The target is the regulatory subunit of acetolactate synthase 2 from Actinobacillus, or possibly one domain of it. The site spans a face and an edge of its beta sheet, with neighbouring loops and part of a helix.

Target sequence: MQQYHLTLKAHQRPETLERILRVVRHRGFELCTLSAEIQQKVLVLSLVVQSSRELSLLVTQLEKLIDIVEVDYNQ

The binder starts as this antibody Fv: VH: EVKLVESGGGLVKPGGSLKLSCAASGFDLNQLRLSWVRQTPEKRLEWVATIFGDGGKAYSLDSVKGRFTFFRDNARNTLYLQMSSLRSEDTAMYFCSRFNLLSGKSYWGQGTLVTVSS VL: DVLMTQTPLSLPVGLGDQASISCRSSQSLLHTNGIVFFEWYLQKPGQSPKLLIYKASNRSSGVPDRFSGSGSGTDFTLKISRVEAEDLGVYYCFQSILYTNTFGGGTKLEIK

Predicted starting complex, target first:
């Protein structure tokens, strides 16, 4: 079980945050903390997640979301 | 070791096309967000685009929208920049780069030169 | 677009001198989440740019502590406490607060 810190930058739309969180859950990652801020239609999201699964499983799916501009992570 | 290598630059007439490549090694490109940055003959740096997801979506300079398109080849671990309707102001050394905000790590290729001239 | 204005354009220095380079943005680069979307890069002759400072004040790995960055809103400064020969080149500031990103026009650090 390992924790990962992610920062995402995304287009802000009504569904954007829910889609991101759905991907986190569906890929088998537990959400530990979440901070979301919107400025000038840019959503910046800070996440701490944990899982025994490899982080690449989450990141590749997040990068496929239409609204995602950046995904950064630290292991 | 992480490496980014650009290729595909050359001399082309205005209105012409070129396809640039950014080949990555030392990490899996399908987990990677990359940017294209160009350096003009006057030594100015311009961010051109950031490519994410499967390579079909990017944010880019307004001046290149509709003219530059991007895609990813996961089997070759390579991102491509297809340039069309090239103008003299597109003349530059083109770099691909990656920056990770959380780790502070930054990677740049050596660049590939594009010259648009009559 | 966010306009980035660097001063000076050219900075002649002697080895061992202190150097100071400024960058001003047309809007705040401090996001409401507390992150400053501002970086400094150095490009030595014949090389690709290299990251020096991210988040306005964090040194990238391997960057000597004689480099320091400051600022949090629209006014940013890079200081070099004792210039060495390997520090010569062109310095660029960079912002990524919105969807499109911009570099400053560059500051050439050169021998007096």
């Amino acid at each position: 079980m390992q924790q990962y810190h992610l920062t995402l930058k995304a287009h802000q739309r009504p569904e954007t945050l829910e889609r991101i969180l759905r991907v986190v859950r569906h890929r088998g990652f537990e959400l530990c903390t979440l901070s979301a801020e919107i400025q000038q239609k840019v959503l910046v999201l800070s996440l701490v997640v944990q899982s025994s699964r490899e982080l690449s499983l989450l990141v590749t799916q997040l990068e496929k979301l239409i609204d995602i501009v950046e995904v950064d992570y630290n292991q | 070791e992480v490496k980014l290598v650009e290729s595909g630059g050359g001399l082309v007439k205005p209105g012409g096309s070129l396809k640039l490549s950014c080949a990555a090694s030392g990490f899996d490109l399908n987990q990677l967000r990359l940017s294209w940055v160009r350096q003009t003959p006057e030594k100015r740096l311009e961010w051109v685009a950031t490519i994410f997801g499967d390579g079909g979506k990017a944010y880019s300079l307004d001046s290149v929208k509709g003219r530059f398109t991007f895609f990813r080849d996961n089997a070759r671990n390579t991102l491509y920049l297809q340039m069309s309707s090239l103008r003299s102001e597109d003349t530059a050394m083109y770099f691909c780069s990656r920056f990770n905000l959380l780790s502070g790590k930054s990677y740049w290729g050596q660049g590939t030169l594009v010259t648009v001239s009559s | 677009d966010v306009l980035m204005t660097q001063t000076p354009l050219s900075l002649p220095v002697g080895l061992g001198d202190q150097a100071s380079i400024s960058c001003r943005s047309s809007q705040s680069l401090l996001h409401t989440n507390g992150i400053v979307f501002f970086e400094w890069y150095l490009q030595k002759p014949g090389q690709s740019p290299k990251l020096l400072i991210y988040k306005a004040s964090n040194r990238s790995s391997g960057v000597p502590d004689r480099f320091s960055g400051s600022g949090s809103g629209t006014d940013f400064t890079l200081k070099i406490s004792r210039v060495e020969a390997e520090d010569l080149g062109v310095y660029y500031c960079f912002q990524s607060i919105l969807y499109t990103n911009t570099f400053g026009g560059g500051t050439k650090l050169e021998i007096k």

Binder residues are marked HC (heavy chain) or LC (light chain) and numbered sequentially along each chain; unmarked residues belong to the target. Every structure and binding effect here is computed, not measured.

Initially, the heavy chain lies along target residues I66 to Y73 and reaches the helix at S56 and E63, while the light chain covers K9, H11 and the stretch from E37 to V44. Each variant is made from the running best and compared with it.

HC Q31->N + HC Y59->H + HC N100->D is predicted to be deleterious. In the starting design, HC Q31 rests on S56, HC Y59 lies against V69, and HC N100 hydrogen-bonds to the Y73 backbone. The variant cannot be placed reliably, so its contacts are unknown. Shorter side chains may miss their partners, and aspartate cannot donate a side-chain hydrogen bond as asparagine does.

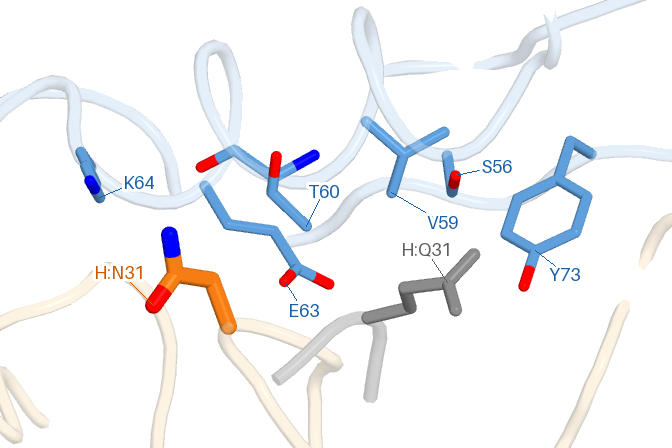
HC Q31->N overlaid on the earlier pose, with the old side chain gray, the new one orange, and target residues including S56, T60 and E63 blue. In every panel, a dashed line is a polar contact in that particular model; a bond that most other predictions lack is treated as absent in the text.

HC L32->N + HC R98->M is also predicted to be deleterious. The original residues only graze E63 and Y73, respectively, and the variant has no dependable pose. Such marginal contacts do not explain the result, though both residues might help shape their loops.

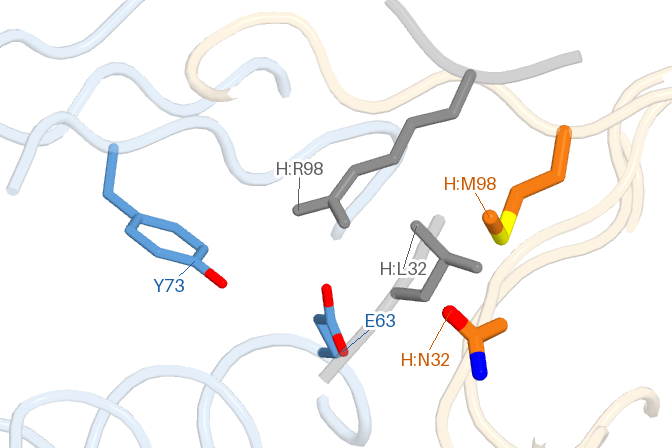
HC L32->N + HC R98->M with target E63 and Y73.

For HC Q31->T + LC H31->T + LC L98->Y, the predicted effect is neutral, and the variant is not kept. HC T31 leaves S56, and LC T31 merely brushes E37 where histidine covered E37, Q39 and V44. LC Y98 gives up a backbone hydrogen bond to K9 but bonds to Q40 and reaches V42. These gains may offset the losses.

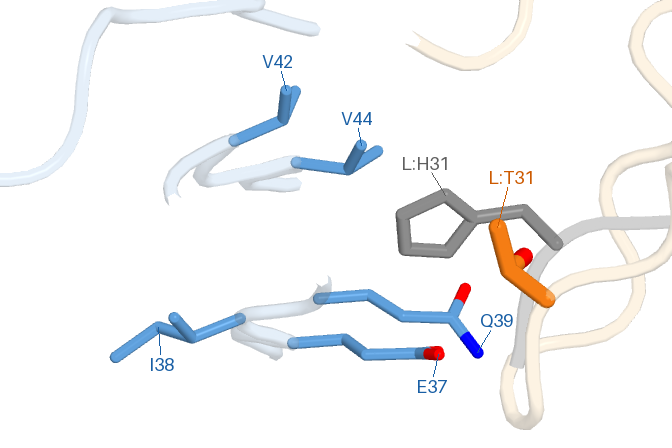
LC H31->T beside target E37, Q39, V42 and V44.

HC R33->Q + HC L102->F is likewise predicted to be neutral and is set aside. HC Q33 touches V69 but lacks arginine's salt bridge to D72 and hydrogen bond to the V71 backbone. HC F102 trades contact with H5, L6 and Y73 for L8, K9 and E70, while HC R98 gains a salt bridge to E70. The two mutations could be cancelling out, or each could matter little.

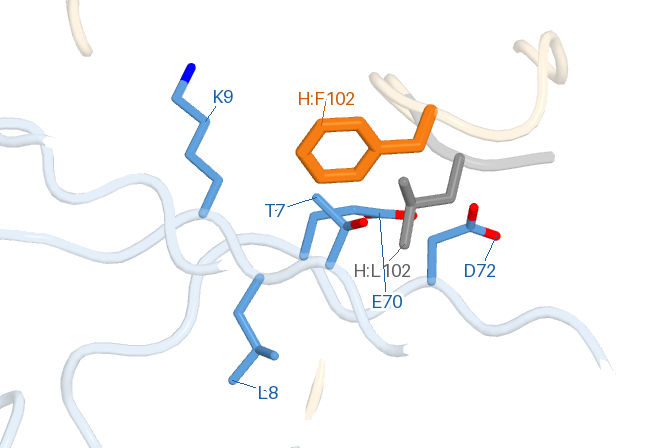
HC L102->F among target T7, L8, K9, E70 and D72, with the old binder overlaid on the new pose.

The combination HC L102->I + LC F37->Y + LC S96->A is predicted to be deleterious. Beforehand, HC L102 spans the strands carrying T7 and D72, LC F37 sits on V44, and the LC S96 backbone bonds to K9. No trustworthy pose emerges afterwards. Isoleucine's branch near the backbone or tyrosine's added hydroxyl may fit poorly, but their effects cannot be separated.

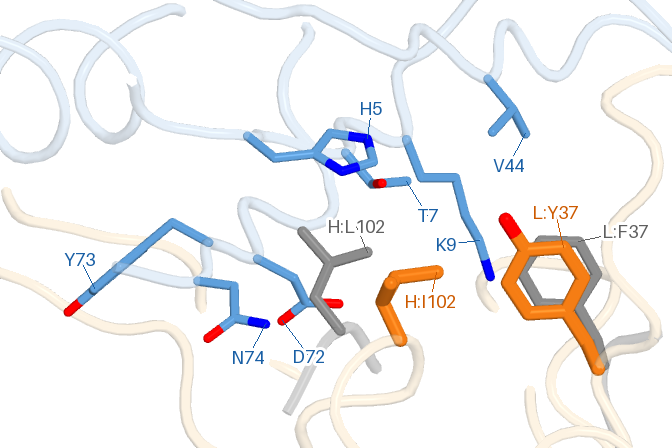
HC L102->I + LC F37->Y overlaid on the earlier pose, near target T7, K9, V44 and D72.

With HC F52->Y + HC L101->Y + LC L98->M, the prediction is again deleterious. HC F52 originally leans on I68 and V69, HC L101 skims T7 and D72, and LC L98 meets K9 and Q40. The variant's placement is uncertain, so crowding by the new tyrosines is only a guess.

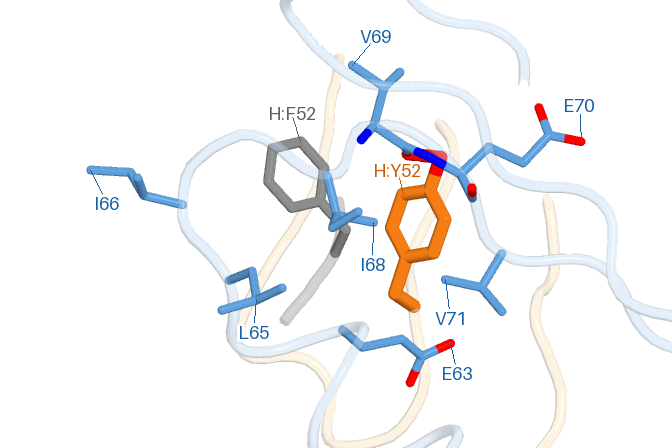
HC F52->Y near target E63, I66, I68 and V69.

HC Y59->K + HC R98->V + HC L101->D is predicted to be deleterious, leaving the starting design as the running best. The mutations remove the ring that lies on V69 and alter two lightly engaged CDR-H3 residues. No reliable pose shows the new contacts, but an aspartate near D72 could be repelled by it.

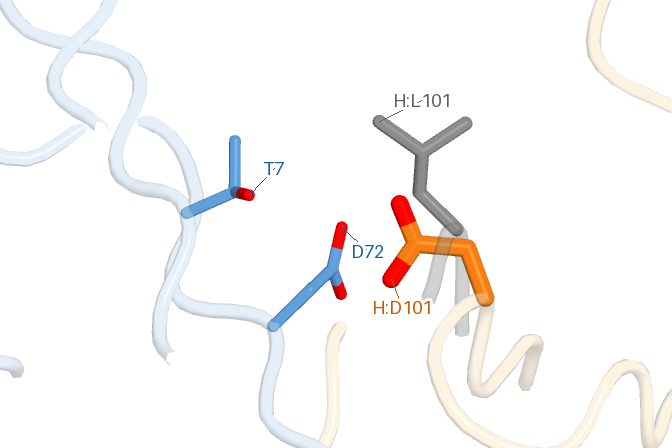
HC L101->D overlaid on the earlier pose, beside target T7 and D72.

HC L101->S + LC H31->L is predicted to be beneficial and becomes the running best. Where leucine hardly engaged the target, HC S101 hydrogen-bonds to K9 and E70 and adds a backbone bond to E70. A small hydroxyl side chain plausibly suits this charged pair. LC L31 keeps histidine's contacts with Q39 and the nonpolar V44. The pose shifts, bringing HC L102 onto L8 and K9 and drawing HC F52 off I68. Neither mutation is tested alone.

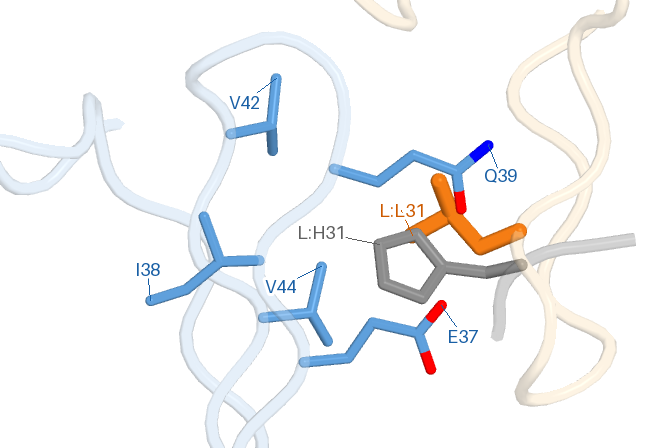
LC H31->L with target E37, Q39, V42 and V44.

HC F52->L + HC G56->V + HC N100->T is predicted to be beneficial too, and all three are carried forward. Their own contacts do not explain why. HC F52 had come to rest on H11, whereas leucine only grazes R13 and I66. HC position 56 makes no lasting contact before or after, and HC T100 stays on E70 but loses a bond to the V71 backbone. The gain may come from another shift in pose, which lets HC R33 hydrogen-bond to the backbones of E63, L65 and I68.

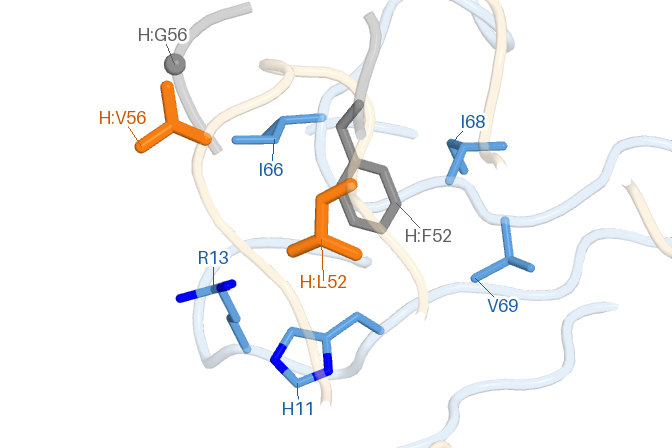
HC F52->L + HC G56->V near target H11, R13, I66 and V69.

The pair LC T32->S + LC N33->D is predicted to be strongly deleterious. In CDR-L1, LC T32 holds E37 through packing and through both side-chain and backbone hydrogen bonds; serine retains only the backbone bond. LC D33 loses asparagine's faint contacts with E37, V44 and S46. A new negative charge near E37 may compound the looser hold.

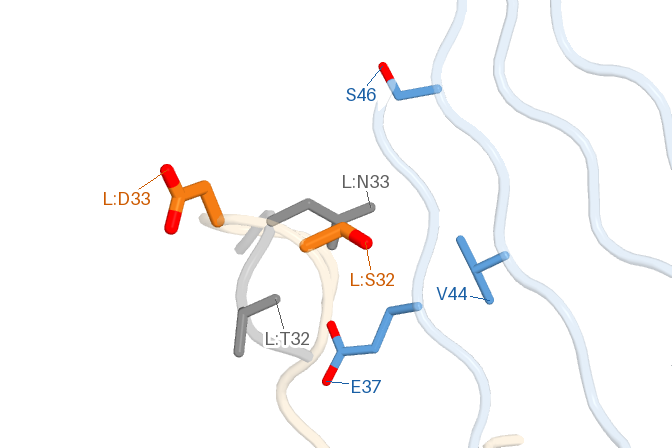
LC T32->S + LC N33->D with target E37, V44 and S46.

In CDR-L3, LC S96->T + LC L98->P + LC Y99->D is also predicted to be strongly deleterious. LC T96 adds a hydrogen bond to K9, LC P98 exchanges Q40 for K9, V42 and V69, and LC D99 meets H11 instead of K41. These local contacts hardly account for so large a drop. Proline may distort the loop, and losing the aromatic ring may be costly. Farther away, HC R33 loses its bonds to the E63 and L65 backbones.

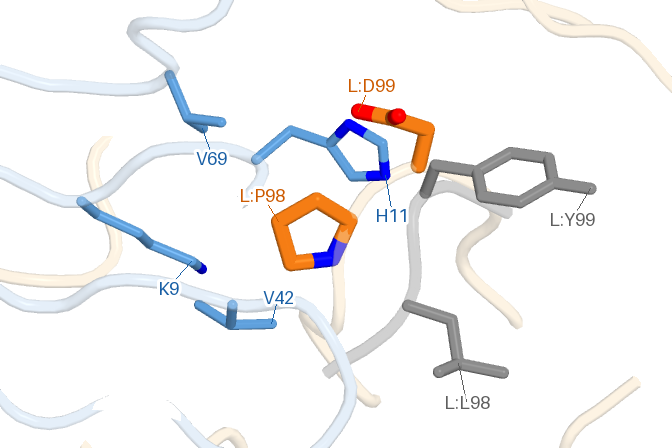
LC L98->P + LC Y99->D among target K9, H11, V42 and V69, with the old binder overlaid on the new pose.

For HC S103->H + LC S96->G, the predicted effect is strongly deleterious. HC H103 gives up serine's side-chain hydrogen bond to E70, although it reaches D72 and the V71 backbone. LC G96 keeps the backbone bond to K9. Meanwhile, HC R33 lets go of the E63, L65 and I68 backbones, suggesting that histidine's bulk or glycine's flexibility unsettles the wider interface.

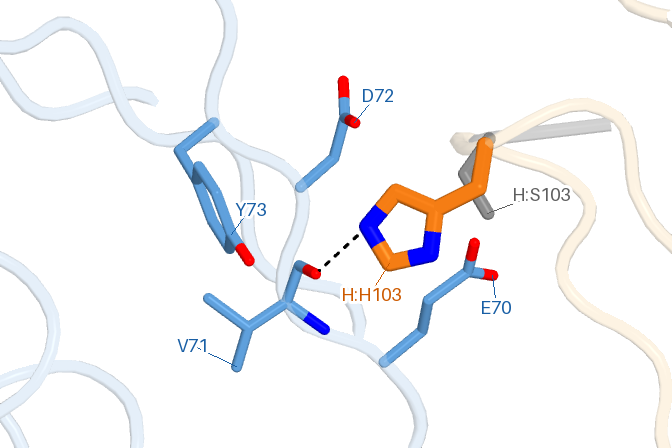
HC S103->H beside target E70, V71, D72 and Y73.

HC R33->N + HC S103->K + LC Q27->L is predicted to be deleterious. HC R33 bonds to the backbones of E63, L65, I66 and I68, while the shorter asparagine only brushes V69. HC K103 gains a salt bridge to E63 but loses serine's side-chain bond to E70, and HC S101 no longer bonds to K9. LC position 27 stays at the fringe near Q39. The new salt bridge apparently cannot replace the lost network.

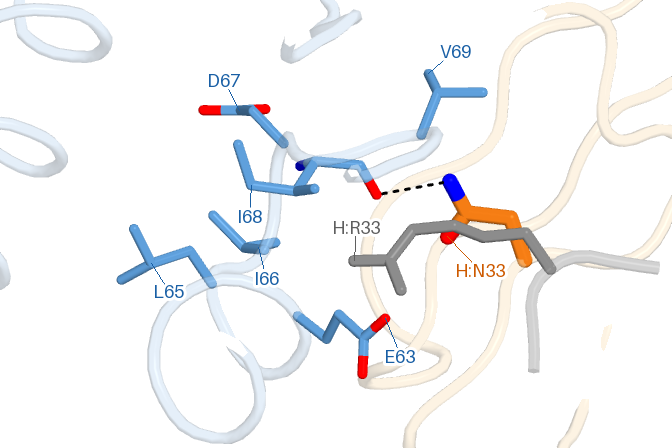
HC R33->N with target E63, L65, I66, I68 and V69.

The variant HC L102->I + LC F37->L is predicted to be deleterious. HC I102 preserves leucine's contacts, but LC L37 scarcely reaches V44, where phenylalanine covered both K9 and V44. Loss of that ring is the likelier cause, though isoleucine is not cleared. New hydrogen bonds from LC N33 to S46 and LC S96 to K9 do not appear to compensate.

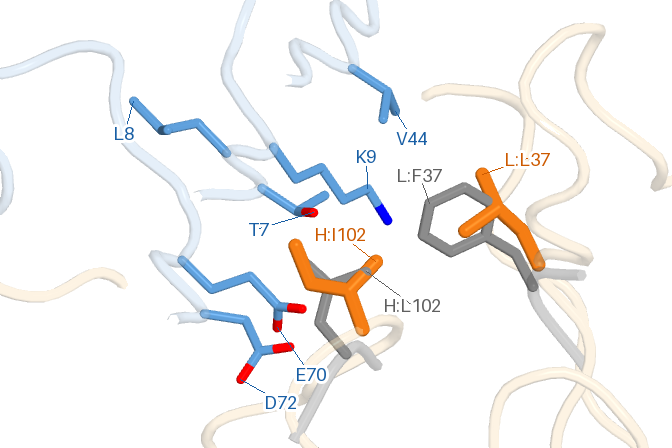
HC L102->I + LC F37->L near target T7, K9, V44 and E70.

HC L102->F + LC L31->V + LC T32->S is predicted to be beneficial and becomes the running best. HC F102 loses a backbone bond to E70 but extends leucine's footprint to K9 and V44, as a broad ring on a sheet might. LC V31 adds V42 to its contacts, while LC S32 touches E37 without hydrogen bonding. As the pose shifts, HC R33 leaves the E63, L65 and I68 backbones for that of V69 and a salt bridge with E70. HC F102 appeared earlier in a neutral variant and LC S32 in a strongly deleterious one, so context probably matters.

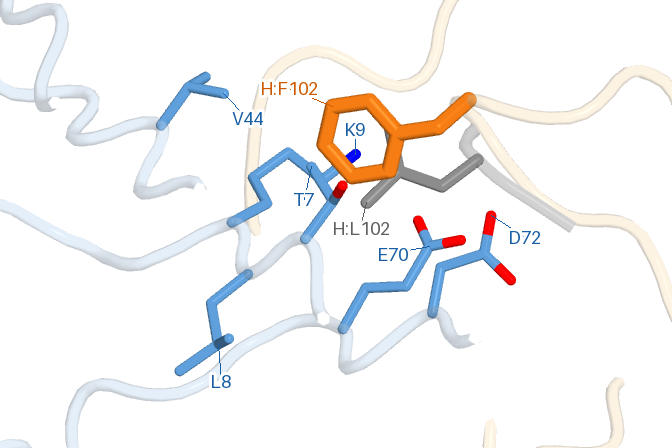
HC L102->F among target T7, L8, K9, V44, E70 and D72.

This variant is the overall best and is predicted to be far better than the start. It carries HC F52->L + HC G56->V + HC N100->T + HC L101->S + HC L102->F + LC H31->V + LC T32->S, and its interface is modelled with confidence.

Final sequence: VH: EVKLVESGGGLVKPGGSLKLSCAASGFDLNQLRLSWVRQTPEKRLEWVATILGDGVKAYSLDSVKGRFTFFRDNARNTLYLQMSSLRSEDTAMYFCSRFTSFSGKSYWGQGTLVTVSS VL: DVLMTQTPLSLPVGLGDQASISCRSSQSLLVSNGIVFFEWYLQKPGQSPKLLIYKASNRSSGVPDRFSGSGSGTDFTLKISRVEAEDLGVYYCFQSILYTNTFGGGTKLEIK

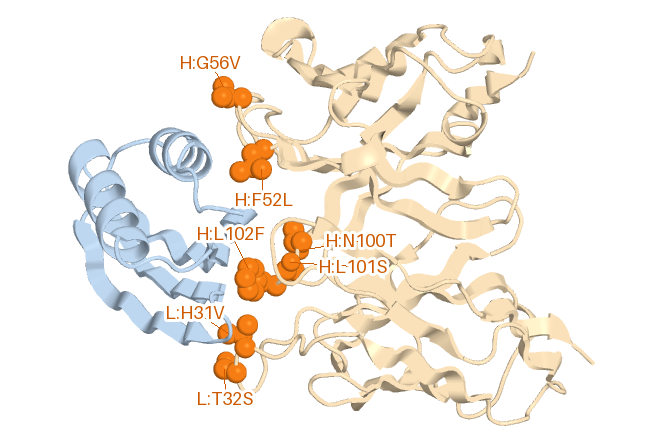
The whole final complex, with the target pale blue, the binder pale orange, and side chains that differ from the start as orange spheres.

For this target, the predictions favor nonpolar cover across the sheet face and hydrogen bonding along its edge, although every preference is inferred from mutations made in groups. On the face, they favor a large hydrophobic residue at HC 102, phenylalanine at LC 37 over K9 and V44, and a compact aliphatic residue at LC 31 near V42 and V44. At the edge, they favor serines at HC 101 and HC 103 for K9, E70 and D72, and a long hydrogen-bond donor such as arginine at HC 33, though glutamine there is tolerated in one combination. The best design also keeps LC S96 at K9 and LC Y99 against H11.

The predictions disfavor combinations that put aspartate near E37 or D72, enlarge HC 103, shrink LC 37, or bring proline and aspartate into CDR-L3. They also argue against adding local contacts at the expense of hydrogen bonds elsewhere, unless the displaced residues find new partners.